# Substitutions in a nanobody against an NlpC/P60 family protein

The target is an NlpC/P60 family protein from Streptomyces piniterrae.

Target sequence: MHDLPEALRNVPYSGARYPGAETPDCAHGLAGGANCQRYAYAVLRHFGLLIPPLRSAELWADTGATCKADPPQPLDLVLFDGGRAEGRPAGYGAHVGVHLGPDRVLHLCREIGRPAVWTYADFAARPRYARFLGAKRAVGKGGDGGSGAVRRPG

Starting nanobody, numbered sequentially rather than by an antibody scheme: QVQLVESGGGLVQAGGSLRLSCAASRRTGDILAMAWFRQAPGKEREFVAKIYWVTGLTTYGDSVKGRFTISRDNAEYLVYLQMDSLKPEDTAVYYCAARLFTDILSTDEDYYYWGQGTQVTVSS

A model of the two together, with the target as the first chain:
């Protein structure tokens, strides 16, 4: 009776397995690992929220599938980076996690190599994650098996 | 910590309907799911229904599918169980339960928070 299946609790980190890096993975196809974004989107899909395979900069700029949110709420995507990179769009290379509640973020990163729950201070203590960009909320969340904005079974 | 208080239990005739309510504490910002379980005398606790708090997705136990409906009111921190077409076999103590997102990686089923229960008795 686990709310997060084994396939999502025990995913190895793989930087090469970002959204759109291969044949589109529409479910729990994480057997070979995932980067932070692919993992975060798979978590949202498990709870019934569908995010297109956007890379971090596309996610930050997106207004079709997501909207900016403040403060973060459970199942919002949260973005961190180490600071502005010259000539890159906002959000480029940003690390993506899932806000779970006050001071708790579910994410998959290279340092740990498996899914973990960190505090915001844990991110702030790492130069590559020290800047919190903000949160993105999936449009149309909250359906109870009926029609909604963006939705898939399962 | 989440505190849960059930209400709405009582005596009802077979074929009748009853609606249970569960009020969750104001510390509900990190609730992953709310659920109903039931336990009849001499039997193991049985899963009845679950609703994921943020998305509203529901699941049901096989014995109640099609007859019971779980729903929520996010603004009032309430969860309901609408029970229709009641049978004597539905007689049990019904418990509201919650699971938090902070336990999302745990494999231990003991991370549910439980109400005190409300009695439902279905007479033939």
């Amino acid at each position: 009776m686990h709310d997060l299946p084994e396939a999502l609790r025990n995913v190895p980190y793989s930087g090469a397995r970002y959204p759109g890096a291969e044949t589109p993975d529409c479910a729990h196809g994480l057997a070979g690992g995932a980067n932070c974004q692919r993992y975060a989107y798979a978590v949202l899909r498990h709870f019934g929220l569908l995010i297109p395979p956007l890379r971090s900069a596309e996610l930050w700029a997106d207004t079709g599938a997501t909207c900016k949110a403040d403060p973060p709420q459970p199942l919002d995507l949260v973005l961190f980076d180490g600071g502005r990179a010259e000539g890159r769009p906002a959000g480029y290379g940003a690390h993506v996690g899932v806000h779970l509640g006050p001071d708790r973020v579910l994410h998959l990163c290279r340092e740990i190599g498996r899914p973990a729950v960190w505090t915001y201070a844990d991110f702030a203590a790492r130069p590559r994650y020290a800047r919190f960009l903000g949160a993105k909320r999936a449009v149309g969340k909250g359906g109870d098996g009926g029609s909604g904005a963006v939705r898939r079974p399962g | 910590q989440v505190q849960l208080v059930e209400s709405g239990g009582g005596l009802v005739q077979a074929g009748g309907s009853l609606r249970l309510s569960c009020a969750a504490s104001r510390r509900t910002g990190d609730i992953l799911a709310m659920a109903w379980f039931r336990q009849a005398p001499g039997k193991e606790r049985e899963f009845v229904a679950k609703i994921y708090w943020v998305t509203g997705l529901t699941t049901y136990g096989d014995s109640v599918k099609g007859r019971f409906t779980i729903s929520r009111d996010n603004a009032e921190y309430l969860v309901y169980l609408q029970m229709d077409s009641l049978k004597p076999e539905d007689t049990a103590v019904y418990y509201c339960a919650a699971r938090l997102f902070t336990d999302i990686l745990s494999t231990d089923e003991d991370y549910y928070y439980w109400g005190q229960g409300t009695q439902v008795t279905v007479s033939s």

All structures and binding outcomes here are computed predictions, and none has been measured in an experiment.

1. The first step applies R99L/T107D to CDR3 of the starting design, the initial parent. Binder Arg99 forms a salt bridge with target Asp3, and binder Thr107 rests against target His2. Predicted affinity falls sharply, and the variant cannot be placed on the target with confidence. Removing a positive charge and adding a negative one probably suits the surroundings of Asp3 poorly, although either substitution could be responsible.

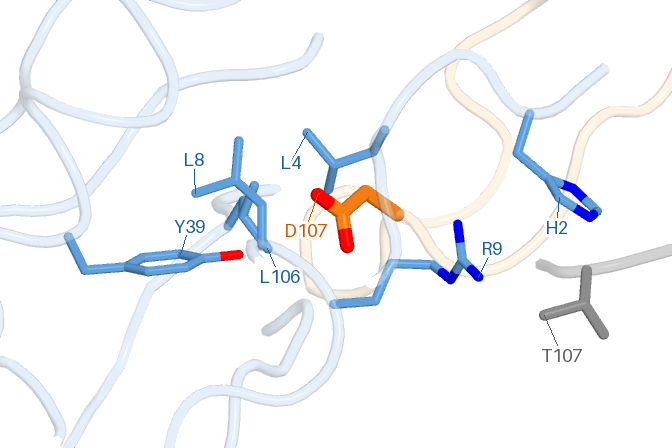
T107D is laid onto the parent's pose near target His2, Leu4 and Arg9, with the old side chain gray, the new one orange and target residues blue. Throughout, dashed lines are the polar contacts of just the one model drawn; some don't hold up in repeat predictions, and the text doesn't count them.

2. L32H/F101Q replaces two hydrophobic binder residues with polar ones. Leu32 in CDR1 touches target Asp3 and Phe47, while Phe101 in CDR3 lies against target Phe47, Pro74, Leu75 and Leu100. The pair is predicted to be very damaging. No reliable pose emerges, plausibly because polar groups give up water for little return on this nonpolar patch.

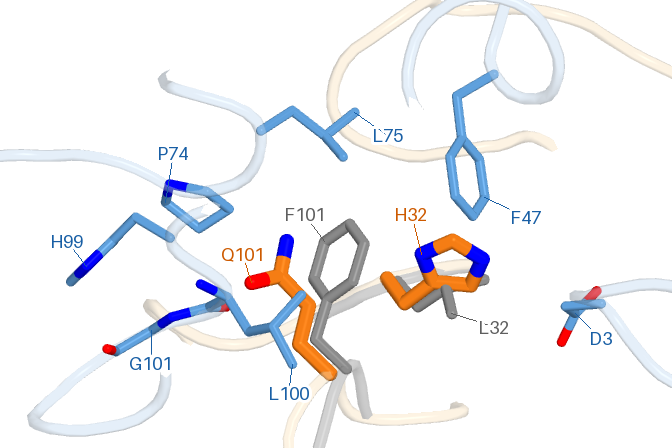
L32H/F101Q is overlaid on the parent's pose beside target Asp3, Phe47, Pro74, Leu75 and Leu100.

3. L32M changes only binder Leu32, the neighbour of target Asp3 and Phe47. The modelled interaction gets much stronger, and this variant becomes the parent. Met32 keeps both partners. Binder Tyr52, meanwhile, trades its packing against target Asp3 for a hydrogen bond to that residue's backbone, and now both touches and hydrogen-bonds to target His46. The flexible, unbranched methionine may let the surfaces settle into a better fit for the tyrosine.

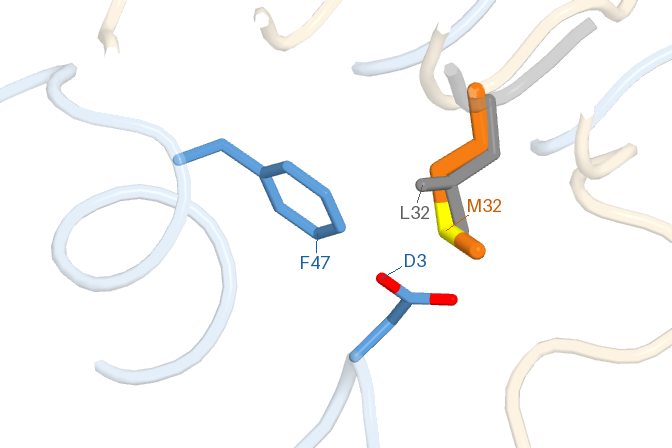
L32M is shown with target Asp3 and Phe47.

4. F101I puts isoleucine in place of the binder ring that meets target Phe47, Pro74, Leu75 and Leu100. Predicted affinity drops far below the parent's, and the binding position becomes uncertain. Hydrophobicity alone appears insufficient here, since a smaller, branched side chain probably cannot cover the patch as a broad ring does.

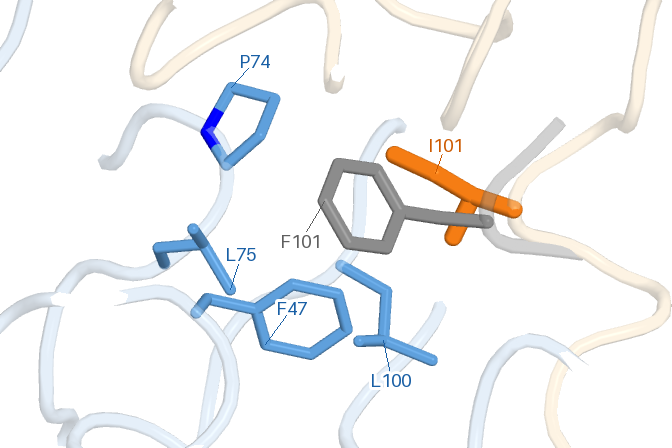
F101I appears among target Phe47, Pro74, Leu75 and Leu100.

5. K50R/T107V alters CDR2 and CDR3. In the parent, binder Lys50 touches target Met1 and forms a salt bridge with Asp3, and binder Thr107 now lies against target Arg9. The pair is predicted to be tolerated, with essentially no change, and the parent is retained. Arg50 has no consistent partner on the target, and Val107 only grazes Arg9. This suggests that the Lys50 salt bridge is dispensable.

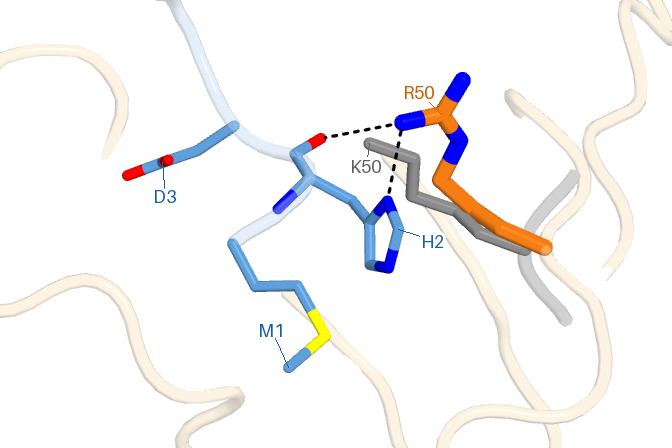
K50R is shown near target Met1, His2 and Asp3.

6. Y52R replaces the binder's CDR2 tyrosine, which hydrogen-bonds to target His46 and the Asp3 backbone and leans on His46 and Phe47. The substitution is predicted to be very harmful. Arg52 still touches Phe47 and bonds to the His46 backbone, but the packing against His46 and the bond to Asp3 are gone. A flexible, charged chain seems a poor replacement for a rigid ring that packs while holding a hydroxyl in position.

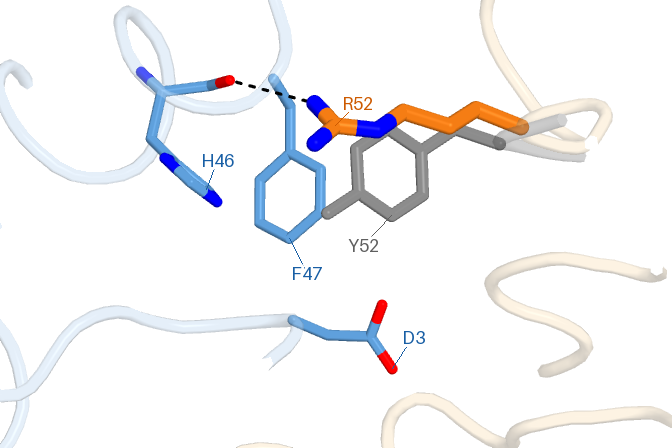
Y52R is drawn with target Asp3, His46 and Phe47.

7. A33R enlarges a CDR1 residue of the binder that only brushes target Asp3. The modelled interaction gets much weaker. Arg33 packs against Asp3 and forms a salt bridge with it, but the nanobody shifts. Binder Lys50 loses its own bridge, and binder Tyr52 loses its hydrogen bonds to target Asp3 and His46. Making room for arginine probably costs more than the new charge pair returns.

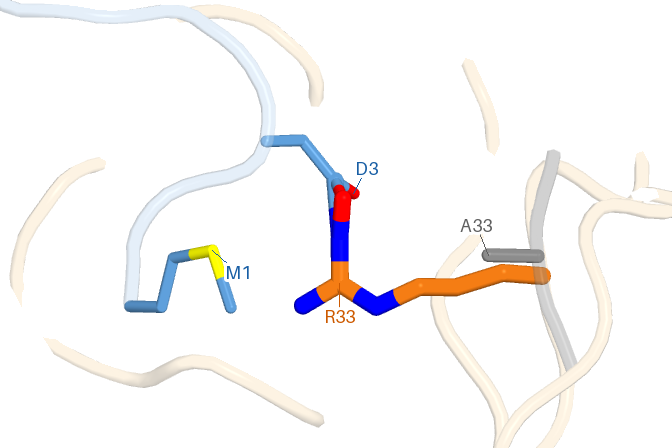
A33R is shown beside target Met1 and Asp3.

8. A33R/Y52F again replaces binder Ala33, at the edge of target Asp3, and also removes the hydroxyl of binder Tyr52, a hydrogen-bond partner of target His46 and the Asp3 backbone. Predicted affinity falls steeply. In a displaced pose, Arg33 pairs with Asp3 instead of Lys50, and Phe52 keeps only target Phe47. Target Met1 gains contact with binder Glu109 and loses it with the binder's own framework Phe47. Because A33R is already predicted to be very harmful alone, this step says little about the hydroxyl.

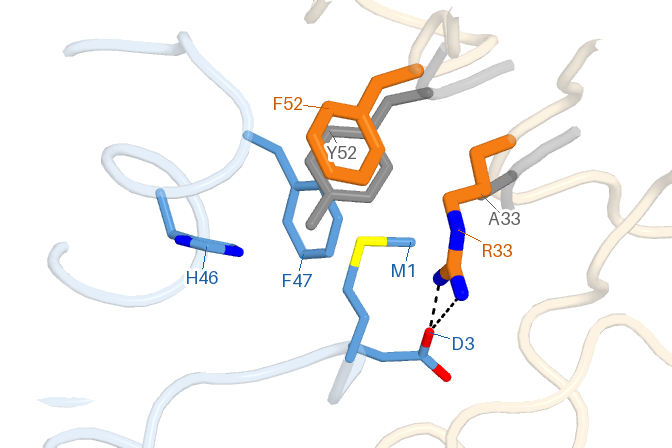
A33R/Y52F appears with target Met1, Asp3, His46 and Phe47.

9. L57V/Y112N shortens two binder side chains. Leu57 in CDR2 lightly touches target His46, Phe47 and Gly48, and Tyr112 in CDR3 hydrogen-bonds to target Asp3. The pair is predicted to be advantageous and joins L32M in the new parent. Val57 skims Phe47 and Gly48, while Asn112 makes no lasting target contact. Binder Met32 no longer packs against Asp3, and binder Tyr52 loses its bond to the Asp3 backbone but keeps the one to His46. These contacts do not explain the gain, and neither substitution can be credited alone.

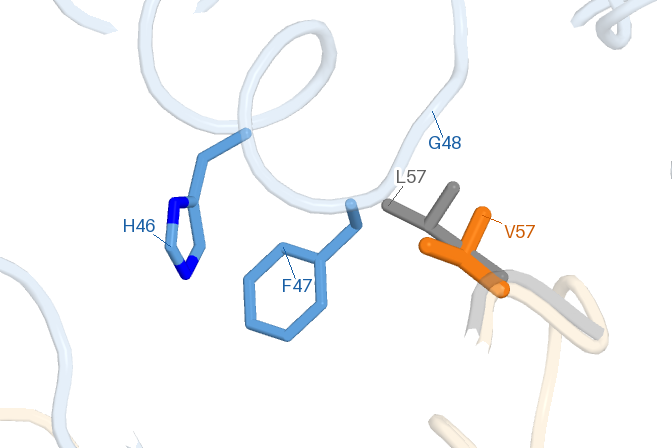
L57V is shown next to target His46, Phe47 and Gly48.

10. Y52I/R99K changes binder Tyr52, which bonds to target His46 and packs against His46 and Phe47, and binder Arg99, the salt-bridge partner of target Asp3. A large fall in predicted affinity follows. Ile52 scarcely reaches Phe47, and Lys99 makes only marginal contact with Asp3. Binder Thr55 also loses its hold on target Phe47 and Leu49. New contacts from binder Asp30 to target Pro102 and from binder Met32 to Asp3 do not compensate. The missing ring, the shorter reach of lysine, or both may be the cause.

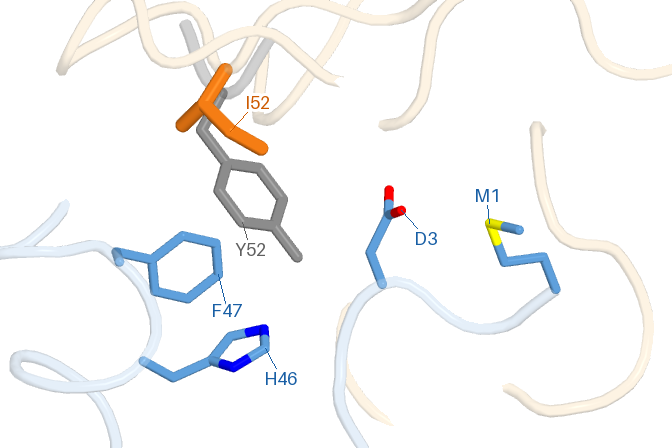
Y52I is drawn near target Met1, Asp3, His46 and Phe47.

11. Y52W places a larger ring where binder Tyr52 meets target His46 and Phe47. The modelled interaction gets weaker, though not drastically. Trp52 packs against target Asp3, His46 and Phe47, and binder Met32 and Arg99 gain packing against Asp3, but the pose moves and the hydrogen bond to His46 disappears. An aromatic ring seems to preserve part of the tyrosine's role, with size and hydrogen bonding probably supplying the rest.

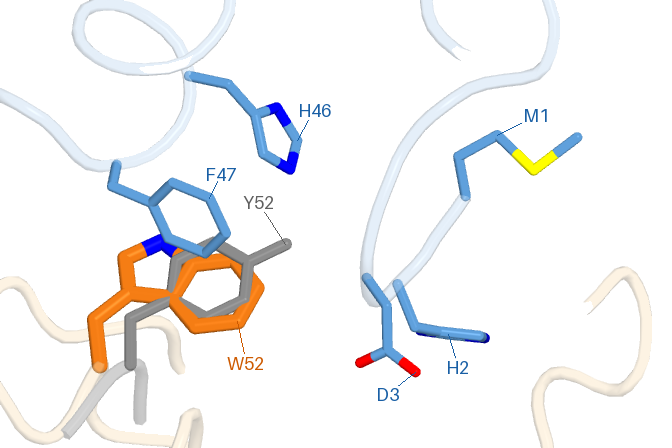
Y52W is shown with target Met1, His2, Asp3, His46 and Phe47.

12. T55I/S106R alters binder Thr55 in CDR2, which hydrogen-bonds to the backbone of target Phe47 and rests against Phe47 and Leu49, and binder Ser106 in CDR3, which grazes target Arg9. The combination is predicted to be highly damaging and yields no dependable pose. Isoleucine has no hydroxyl for the backbone bond, and the new arginine may repel Arg9, but the two effects cannot be separated.

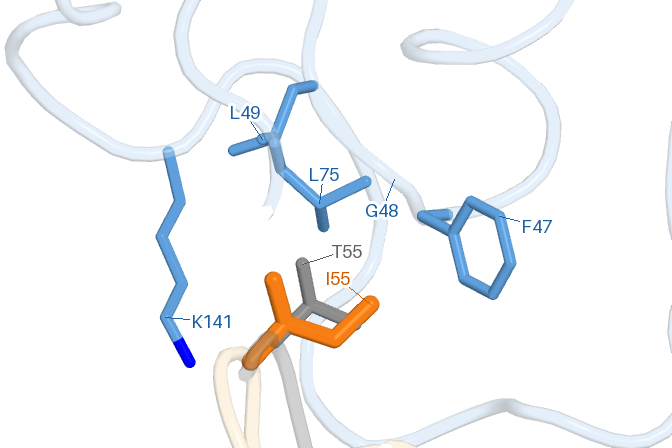
T55I appears near target Phe47, Gly48, Leu49 and Leu75.

13. M32L restores the starting leucine where binder Met32 touches target Phe47. Predicted affinity falls a long way, and the complex is no longer modelled with confidence. The result agrees with step 3 and suggests that the shape or flexibility of methionine matters even after its packing against target Asp3 has gone.

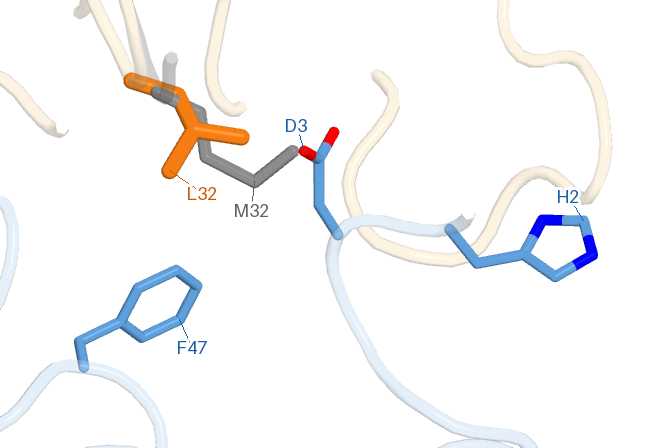
M32L is shown beside target His2, Asp3 and Phe47.

14. Y52Q/T102W replaces binder Tyr52, the partner of target His46 and Phe47, and binder Thr102 in CDR3, which lies against target Arg104. The modelled interaction becomes far weaker. Trp102 still meets Arg104, but Gln52 only brushes Phe47, the nanobody moves, and binder Thr55 loses its bond to the Phe47 backbone. The resemblance to step 10 points toward loss of the tyrosine, although the bulky tryptophan may contribute.

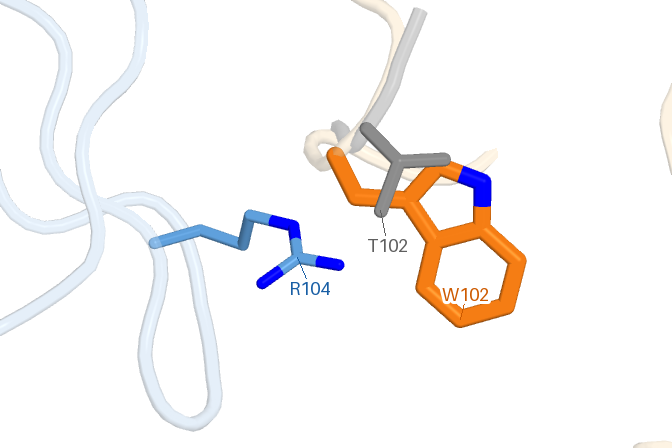
T102W is drawn with target Arg104.

15. V54D/T55S changes adjacent CDR2 residues. Binder Val54 contacts target Leu75, while binder Thr55 packs against target Phe47 and Leu49 and bonds to the Phe47 backbone. Together the substitutions are predicted to be very harmful, leaving no trustworthy pose. A charge beside Leu75 is probably costly, and serine keeps the hydroxyl of threonine but lacks its methyl group for packing. Either could account for the loss.

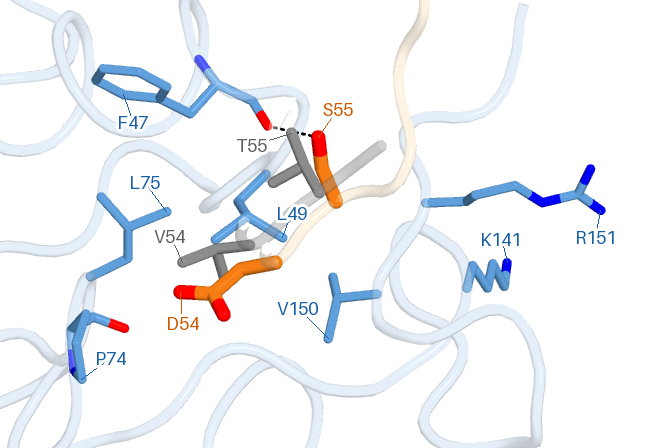
V54D/T55S is shown near target Phe47, Leu49, Pro74 and Leu75.

The best design is the parent established in step 9, which carries L32M/L57V/Y112N. Its predicted affinity is much higher than that of the starting nanobody, and its interface is modelled with confidence.

Final sequence: QVQLVESGGGLVQAGGSLRLSCAASRRTGDIMAMAWFRQAPGKEREFVAKIYWVTGVTTYGDSVKGRFTISRDNAEYLVYLQMDSLKPEDTAVYYCAARLFTDILSTDEDYNYWGQGTQVTVSS

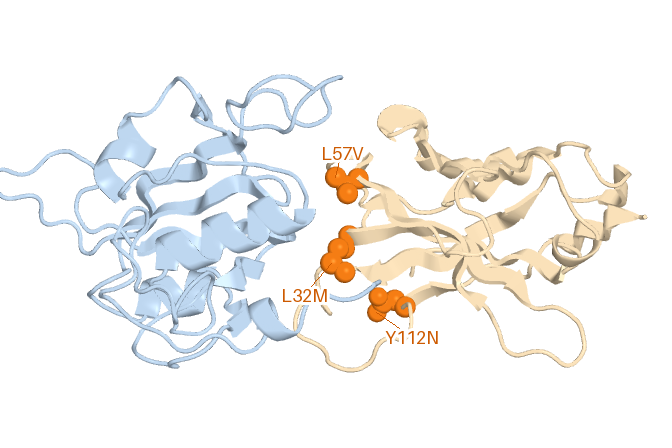
The whole final complex is shown with the target pale blue, the binder pale orange and the side chains introduced by L32M/L57V/Y112N as orange spheres.

The predictions favor a binder that covers the hydrophobic surface around target Phe47 with side chains of particular shapes. Single substitutions support three binder choices most clearly: flexible methionine at 32, a phenylalanine ring at 101, and tyrosine at 52, which combines packing with a hydrogen bond to target His46. Binder Ile104 and Leu105 extend the nonpolar contact toward target Leu106 and Val117, although no step tests them.

Paired substitutions suggest, less firmly, keeping a nonpolar residue at binder position 54, threonine at 55 for its bond to the target backbone, and arginine at 99 opposite target Asp3. The smaller Val57 and Asn112 are favored as a pair, and binder positions 50 and 107 appear to accept modest changes. The predictions disfavor polar or charged replacements on the hydrophobic patch, leucine at 32, isoleucine at 101, and bulky residues such as Arg33 or Trp52, which add contacts but displace the nanobody.